A tyrosine in a surface loop marks this site on the N-acetyltransferase domain-containing protein from Actinomycetes. Three consecutive residues of the starting antibody Fv's light chain touch it, while the heavy chain rests on nearby strands. All structures and binding outcomes here are computer predictions, not measurements.

Target: MTDAAEQHRYEGRVDGQLAAIAEYIATPDLVVFTHTEVLPGHEGRGIASQLVHQALDDVRRQGSKVLPLCPFVAGWMQRHSEGYGDLEYRSRTTITASTG

Starting design: VH: QVQLVQSGAEVKKPGASVKVSCKASGYTFTDYFMNWVRQAPGQGLEWMGNILPAIGLTNYNEKFKNRVTMTRDTSTSTVYMELSSLRSEDTAVYYCARLKKGGLDYWGQGTLVTVSS VL: DIVMTQSPDSLAVSLGERATINCKSSQSLFEPDIGKNELTWYQQKPGQPPKLLIYWGSTRASGVPDRFSGSGSGTDFTLTISSLQAEDVAVYYCQNFDIFSTTFGGGTKVEIK

Structure prediction before any mutation:
């Protein structure tokens, strides 16, 4: 896994070949994952899952939280909620109208 | 140097709309949430919502969600806040403010919007 | 919604004396993952926009004098001005910090006695 910050994505490689990407927008306190893709010839090998796992560990080391707009990242975090549910940014409040 | 410059004061009648602009300079515009906060005369601060310019993601205070629209133009590094169906209680100074490290670290000069009949 | 309650509403303090402003939240603001409280303080002088003073409960923003300090944890927070100066006459606001939903306290006006 490589953080390609100039391309705003994490990259996963197999035998030197780009195999998967996880695109993001980095803000000071929040990393917004927008798109995940497995490149042709690398499907069905769990590469995107490994990439997301390693990317989320990197975000935790940075002290940031995650907003998973990407369905793949959101689903991965839900399936691994015991270890990674705390990394997802969640508002402390329910957004409600406090006046009429 | 980070600078947020807002559009000038406005006088509106009830039922009208107002659109306030906030032009950012001195930083990577797309990478920071921009917040809008208003302050009625003699009153405290009230958060209205924010926008992440890179993707146009908006989050609105429930109180305003049916009347407020926040947009951006990345080519001019400008965010906009439009408030419709104005009432006299919407008379306030409207601020844009940049989010960084758990706080609003740079604020615009404020835009007074007066709603009077 | 998190309710932020400041006290007192107004405070008069002699020059050089300590000013103490309290802020209470309806829910804990402690964030275990960063070990910090997501509580922020602002200063607003007449005719000016607010200025960031303290974030994460106790971290001074750049350029903020040492006489300003933030303390407390969980739901109870305090802003202290250790030796009040003339330029510290302002309204002070606390804020529960949340990227998607944030509220301010009602403000505490600090005046010279």
């Amino acid at each position: 896994m490589t953080d390609a910050a100039e391309q705003h994505r994490y990259e996963g490689r197999v035998d030197g070949q780009l195999a998967a990407i996880a695109e993001y927008i980095a803000t000071p306190d929040l990393v917004v994952f927008t798109h995940t893709e497995v490149l042709p010839g690398h499907e069905g090998r769990g590469i995107a899952s490994q990439l997301v796992h390693q990317a989320l560990d990197d975000v935790r080391r940075q002290g940031s939280k995650v907003l998973p707009l990407c369905p793949f990242v959101a689903g991965w975090m839900q399936r691994h909620s015991e270890g990674y549910g705390d990394l997802e940014y969640r508002s402390r409040t329910t957004i409600t109208a406090s006046t009429g | 140097q980070v600078q947020l410059v807002q559009s000038g004061a406005e006088v509106k009648k009830p039922g009208a709309s107002v659109k306030v602009s906030c032009k950012a300079s001195g930083y990577t515009f797309t990478d920071y949430f921009m917040n809008w906060v208003r302050q009625a005369p003699g009153q405290g601060l009230e958060w209205m919502g924010n926008i992440l310019p890179a993707i146009g993601l908006t989050n609105y205070n429930e109180k305003f969600k049916n009347r407020v629209t926040m947009t951006r133009d990345t080519s001019t590094s400008t965010v906009y806040m439009e408030l419709s169906s104005l009432r006299s209680e919407d008379t306030a100074v409207y601020y844009c403010a940049r989010l960084k490290k758990g706080g609003l670290d740079y604020w615009g000069q404020g835009t007074l919007v007066t709603v009077s009949s | 919604d998190i309710v932020m309650t400041q006290s007192p509403d107004s405070l008069a303090v002699s020059l050089g004396e300590r000013a103490t402003i309290n802020c209470k939240s309806s829910q804990s603001l402690f964030e275990p993952d960063i070990g910090k409280n997501e509580l922020t303080w602002y200063q607003q002088k007449p005719g000016q926009p607010p200025k960031l003073l303290i974030y994460w409960g106790s971290t001074r923003a750049s350029g903020v004098p040492d006489r300003f300090s933030g303390s407390g944890s969980g739901t109870d927070f305090t802003l202290t001005i250790s030796s009040l100066q003339a330029e510290d006459v302002a309204v002070y606001y606390c804020q529960n910090f949340d990227i998607f939903s944030t509220t301010f306290g009602g403000g505490t006006k600090v005046e010279i006695k």

Numbering is sequential along each chain. Each round is compared with the parent, the best design so far.

## Round 1: Heavy-chain loops

What happens with heavy-chain Tyr32Glu/Leu52Phe/Ile55Leu and light-chain Asp33His? Tyr32 touches target Pro28, Leu52 and Ile55 meet target Ile25, and Asp33 pairs with target Lys65.

Result: Predicted affinity decreases sharply. No reliable pose emerges, so the cause cannot be traced.

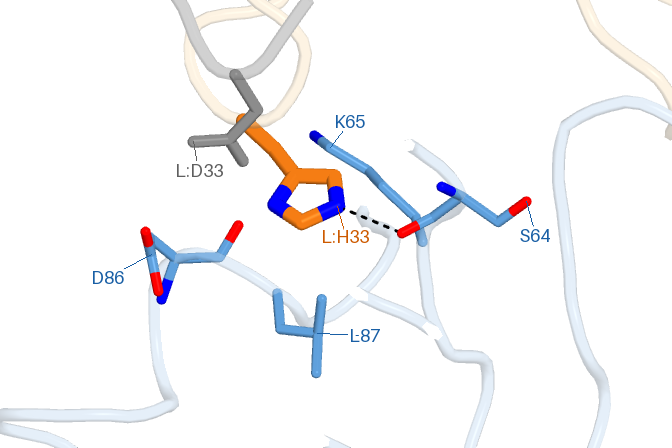
Light-chain Asp33His near target Lys65 and Asp86, with the old side chain gray, the new orange and the target blue. Throughout, dashed lines are the polar contacts of just the one model drawn; the discussion ignores those that don't recur across predictions.

## Round 2: Hydrophobic swaps

How do heavy-chain Leu57Ile and light-chain Phe30Leu/Phe100Ile fare? Leu57 grazes target Leu67, Phe30 lacks steady contact, and Phe100 lies against target Leu30, Leu67 and Tyr89.

Result: The modelled interface deteriorates. The pose is uncertain, but losing the broad Phe100 ring is a plausible cause.

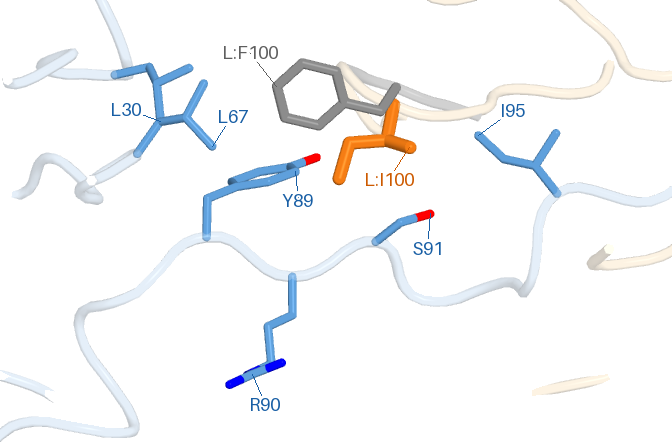
Light-chain Phe100Ile, overlaid on the parent's pose, near target Leu30, Leu67 and Tyr89.

## Round 3: CDR-L1 acids

What does light-chain Glu31Asp/Asp33Ser/Glu38Asp do? Glu31 and Asp33 form salt bridges with target Lys65, Asp33 also lies near target Asp86, and Glu38 brushes target Arg92.

Result: The combination is predicted to boost binding and becomes the parent. Asp31 keeps its bridge, Ser33 hydrogen-bonds to Lys65, and Asp38 pairs with Arg92. Relief of repulsion from Asp86 may contribute.

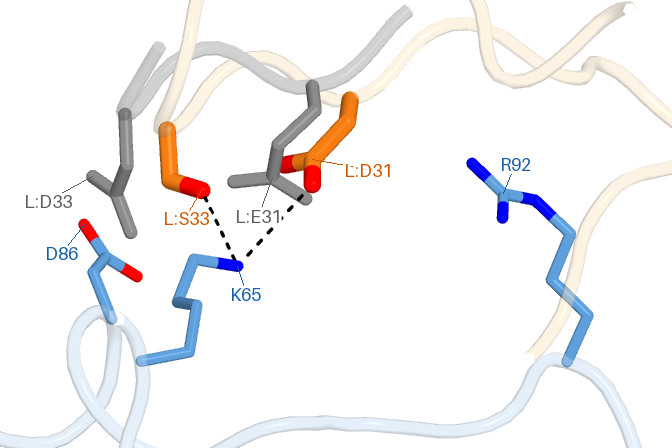
Light-chain Asp33Ser/Glu31Asp with target Lys65, Asp86 and Arg92.

## Round 4: Two lysines

What follows from heavy-chain Lys100Gly and light-chain Lys36Arg? Lys100 rests on target Pro28, while Lys36 has no stable partner.

Result: Predicted affinity increases, and both carry forward. Gly100 gives up most of that packing, but Arg36 hydrogen-bonds to the backbone of target Gly63, perhaps thanks to its longer reach.

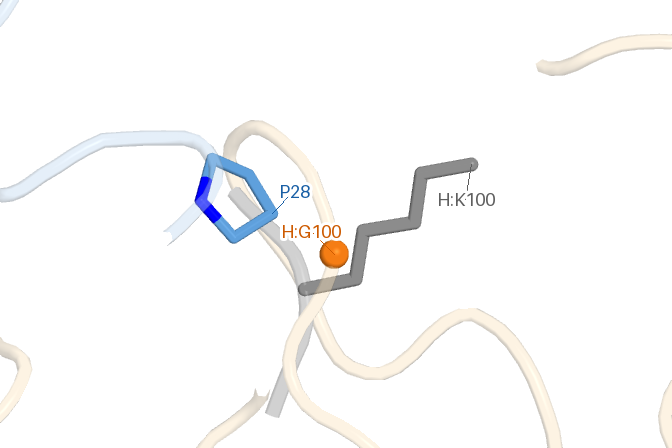
Heavy-chain Lys100Gly beside target Pro28.

## Round 5: Small hydroxyls

Do heavy-chain Asp31Ser and light-chain Ile34Thr matter? Asp31 skims target His8 and Ile25 through Pro28, and Ile34 leans on target Lys65.

Result: Predicted binding is essentially unchanged, so the parent stays. Both replacements touch only lightly, suggesting that neither original side chain is essential.

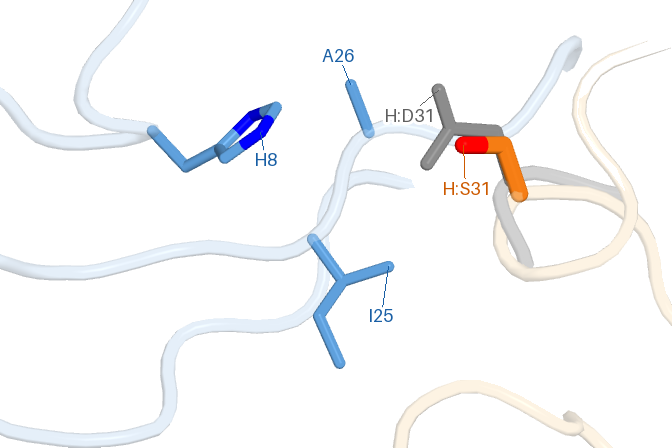
Heavy-chain Asp31Ser near target His8, Ile25 and Ala26.

## Round 6: Glycines and a ring

What about heavy-chain Gly56Ser/Gly103Pro and light-chain Phe100Leu? Neither glycine holds a steady contact, while Phe100 touches target Leu67, Tyr89 and Ser91.

Result: The variant is less likely to bind, by the model, and is dropped. Ser56 reaches target Gly100, and Leu100 keeps Tyr89 but trades its other partners for target Ile95. The lost ring or a proline-stiffened loop could be responsible.

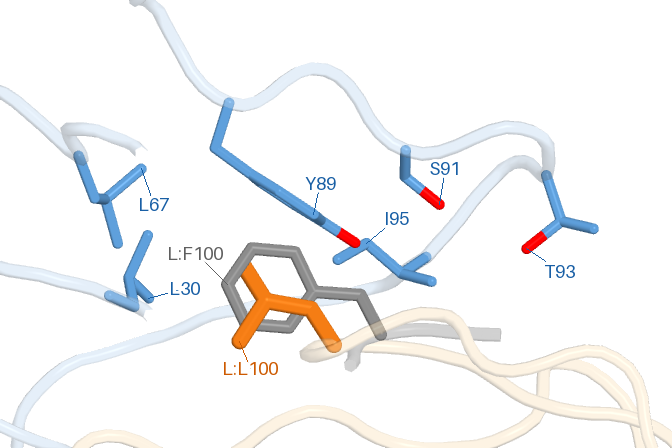
Light-chain Phe100Leu among target Leu67, Tyr89, Ser91 and Ile95.

## Round 7: Three loops

How do heavy-chain Leu57Tyr and light-chain Ile34Thr/Phe97Asn/Ser101Ala compare? Leu57 grazes target Leu67, Ile34 meets target Lys65, Phe97 brushes target Asp29, and Ser101 touches target Thr93.

Result: The modelled interface improves, and all four enter the parent. Tyr57 covers Leu67 and target Leu69, Thr34 stays on Lys65, and Asn97 and Ala101 make little contact. A larger ring on that hydrophobic patch probably helps, though it is not tested alone.

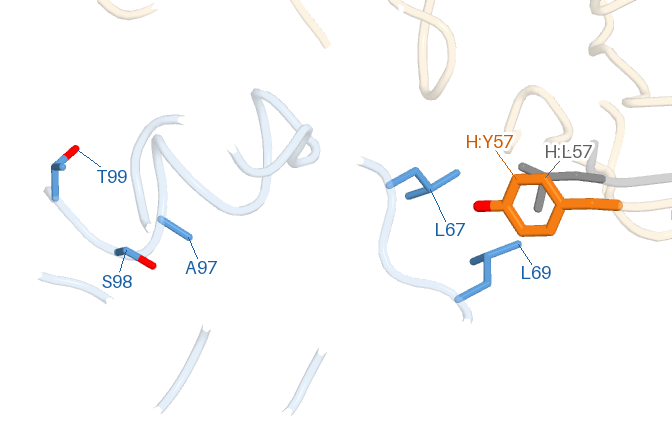
Heavy-chain Leu57Tyr with target Leu67 and Leu69.

## Round 8: Added bulk

What comes of heavy-chain Gly100Leu and light-chain Thr34Ile/Asp38Glu? Gly100 skims target Pro28, Thr34 touches target Lys65, and Asp38 pairs with target Arg92.

Result: Predicted affinity decreases, and the parent stands. Leu100 meets Pro28 and Ile34 keeps Lys65, but Glu38 loses the salt bridge. Light-chain Asp98 also loses its bond to target Tyr89, so the cause may be shared.

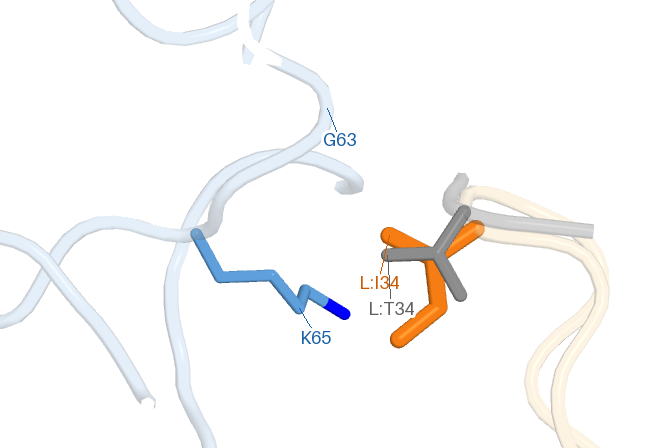
Light-chain Thr34Ile near target Gly63 and Lys65.

## Round 9: Longer charged residues

What does light-chain Thr34Lys/Asp38Glu/Asp98Glu bring? The parent's residues contact target Lys65, Arg92 and Tyr89, respectively.

Result: The set is predicted to diminish binding and is discarded. Glu98 takes over the Arg92 bridge, and Lys34 bonds to the backbone of target Asp29. However, light-chain Arg36 releases target Gly63, possibly because the added positive charge unsettles its loop.

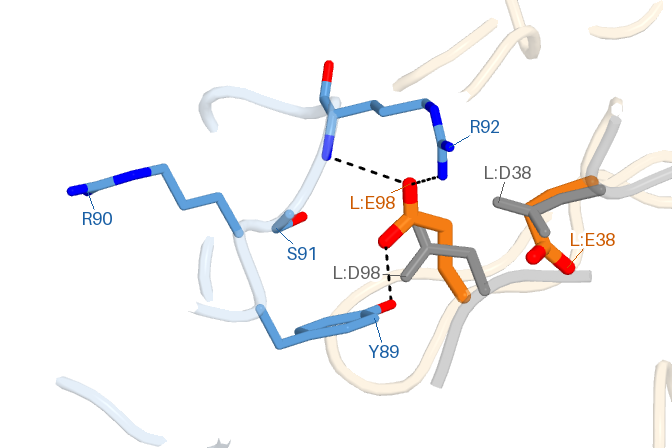
Light-chain Asp98Glu/Asp38Glu near target Tyr89, Ser91 and Arg92.

## Round 10: Moving an aromatic

How do heavy-chain Asp31Tyr and light-chain Phe100Thr perform? Asp31 skims target His8 and Ile25, while Phe100 spans target Tyr89, Arg90 and Ser91.

Result: The model rates binding less likely, so neither is kept. Tyr31 hydrogen-bonds to His8, and Thr100 to Tyr89 and Ser91. These bonds apparently cannot replace the ring's packing.

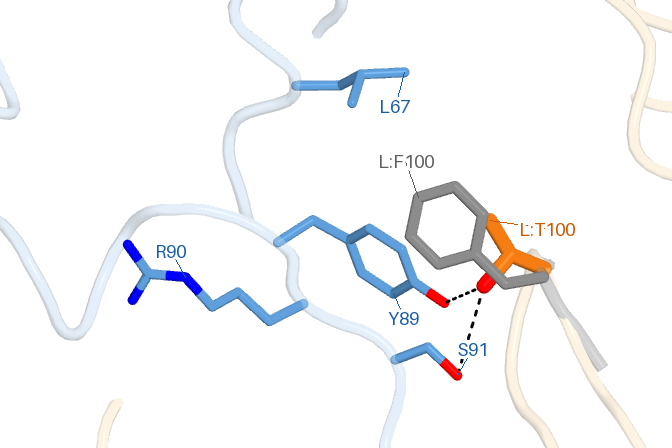
Light-chain Phe100Thr beside target Tyr89, Arg90 and Ser91.

## Round 11: Aspartate to glutamate

Does length matter in heavy-chain Asp31Glu and light-chain Asp31Glu/Asp38Glu? The heavy-chain acid touches only lightly, while the light-chain pair bridge to target Lys65 and Arg92.

Result: Predicted affinity holds level, and the parent remains. The Lys65 bridge survives and the Arg92 bridge disappears, so Asp38Glu alone probably does not explain rounds 8 and 9.

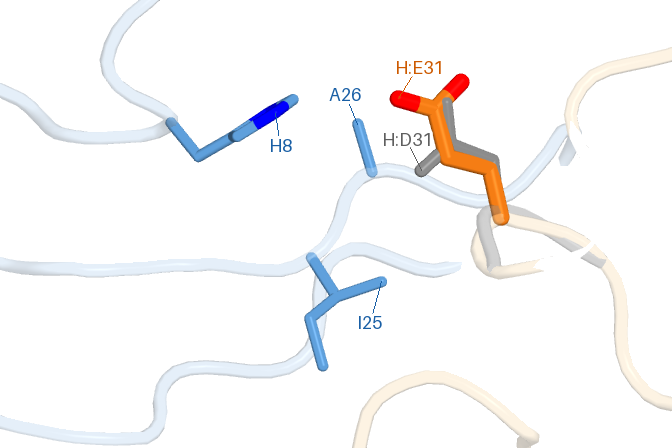
Heavy-chain Asp31Glu near target His8, Ile25 and Ala26.

## Round 12: CDR-L3 hydrogen bonds

What happens with light-chain Asn96Ala/Ile99Pro? Asn96 hydrogen-bonds to target Arg92, and Ile99 touches target Tyr89 and bonds to it through the backbone.

Result: The modelled interface is about as good, and the parent is retained. Both bonds vanish, but Pro99 nestles against target Asp29, Leu30 and Tyr89, which may compensate.

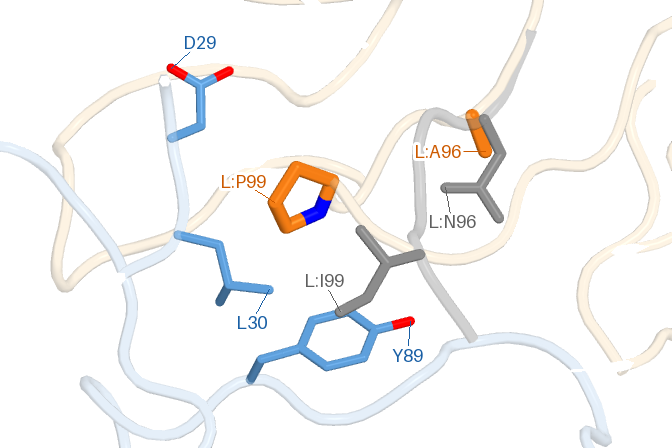
Light-chain Ile99Pro/Asn96Ala near target Asp29, Leu30 and Tyr89, with the parent overlaid on the new pose.

## Round 13: Polar positions

What follows from light-chain Asp31Tyr/Ser33Leu/Asp98Gly? Asp31 pairs with target Lys65, Ser33 bonds to Lys65 and the target Asp86 backbone, and Asp98 bonds to target Tyr89.

Result: Predicted affinity decreases steeply, and the variant is dropped. Tyr31 still touches Lys65 and Leu33 finds target Leu87, but all those polar links are gone. Packing seems a poor substitute here.

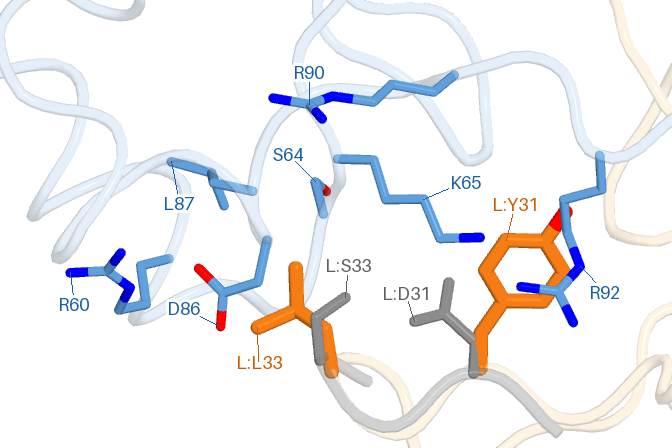
Light-chain Ser33Leu/Asp31Tyr near target Lys65, Asp86 and Leu87.

## Round 14: Smaller side chains

How do heavy-chain Tyr32Ser/Ile55Thr and light-chain Thr34Ser/Asp38Gly fare? In order, the old residues contact target Pro28, Ile25 and Thr34, Lys65, and Arg92.

Result: The changes are predicted to diminish binding and are not kept. All four positions lose most or all contact, probably because the replacements are too small or polar to pack.

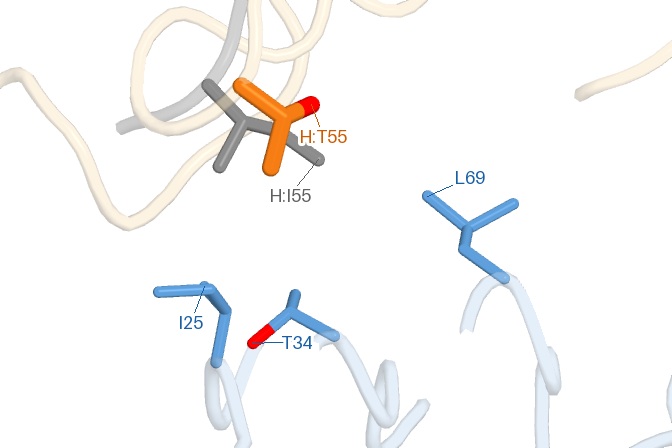
Heavy-chain Ile55Thr near target Ile25, Thr34 and Leu69.

## Round 15: Three leucines

What do heavy-chain Tyr32Leu and light-chain Arg36Leu/Trp56Leu do? Tyr32 rests on target Pro28, Arg36 bonds to target Gly63, and Trp56 brushes target Asp29.

Result: The modelled interface deteriorates badly, leaving the parent in place. Leu32 still meets Pro28, but the other leucines lack steady contact. Packing on target Lys65 also fades, suggesting that Arg36 helps position CDR-L1.

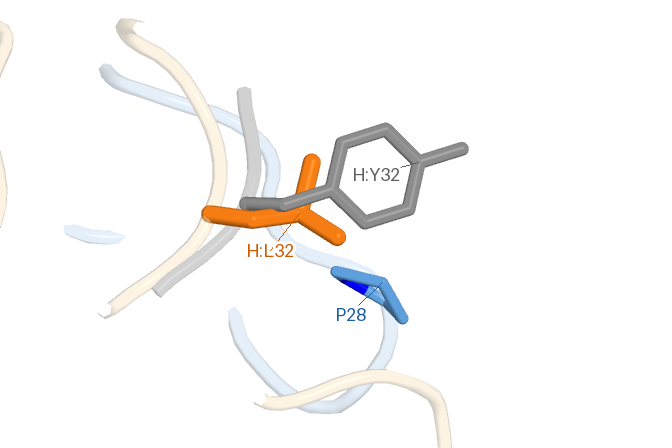
Heavy-chain Tyr32Leu beside target Pro28.

## Round 16: CDR-H3 and CDR-L1

What about heavy-chain Leu99Phe/Lys101Tyr and light-chain Leu29Arg/Ser33Gly? Leu99 and Lys101 graze target Pro28, Leu29 skims target Arg92, and Ser33 bonds to target Lys65 and Asp86.

Result: This variant is far less likely to bind, by the model, and is set aside. Tyr101 gains packing, but Gly33 loses both bonds and Arg29 puts positive charge beside Arg92. Either could contribute.

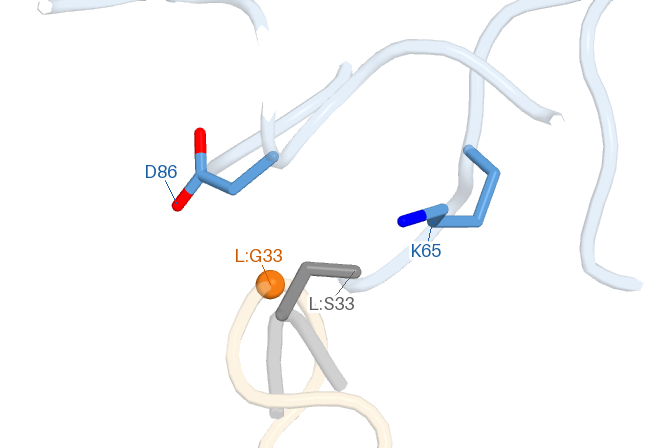
Light-chain Ser33Gly near target Lys65 and Asp86.

## What the target wants

The best design comes from round 7, carries the substitutions of rounds 3, 4 and 7, and is predicted to bind far better than the start.

Final design: VH: QVQLVQSGAEVKKPGASVKVSCKASGYTFTDYFMNWVRQAPGQGLEWMGNILPAIGYTNYNEKFKNRVTMTRDTSTSTVYMELSSLRSEDTAVYYCARLGKGGLDYWGQGTLVTVSS VL: DIVMTQSPDSLAVSLGERATINCKSSQSLFDPSTGRNDLTWYQQKPGQPPKLLIYWGSTRASGVPDRFSGSGSGTDFTLTISSLQAEDVAVYYCQNNDIFATTFGGGTKVEIK

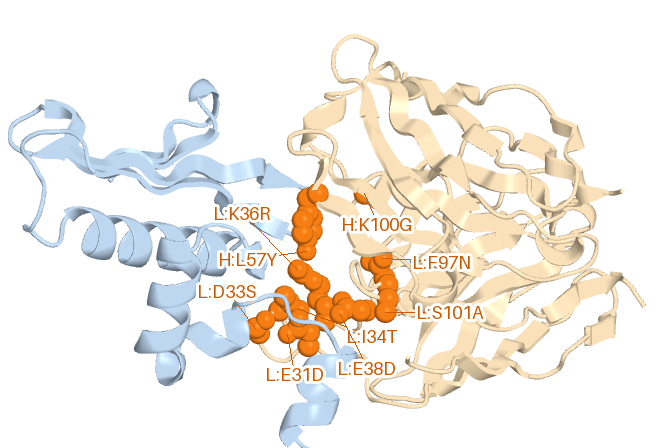
The final complex, with the target pale blue, the binder pale orange and changed side chains as orange spheres.

Because substitutions came in groups, these preferences are inferred. On the heavy chain, the predictions favor hydrophobic cover: Tyr32 on target Pro28, Phe33 on target Thr27 and Leu30, Leu52 and Ile55 around target Ile25, and Tyr57 over target Leu67 and Leu69.

On the light chain, they favor an acid at 31 for target Lys65, a small neutral hydroxyl at 33 between Lys65 and target Asp86, and Arg36 for the target Gly63 backbone. Asp98 and aromatic Phe100 suit target Tyr89. Asp38 complements target Arg92, although glutamate can be tolerated.

The predictions argue against replacing light-chain Phe100 with smaller residues, stripping polar groups from CDR-L1, shrinking the heavy-chain hydrophobic contacts, or placing like charges beside target Asp86 and Arg92.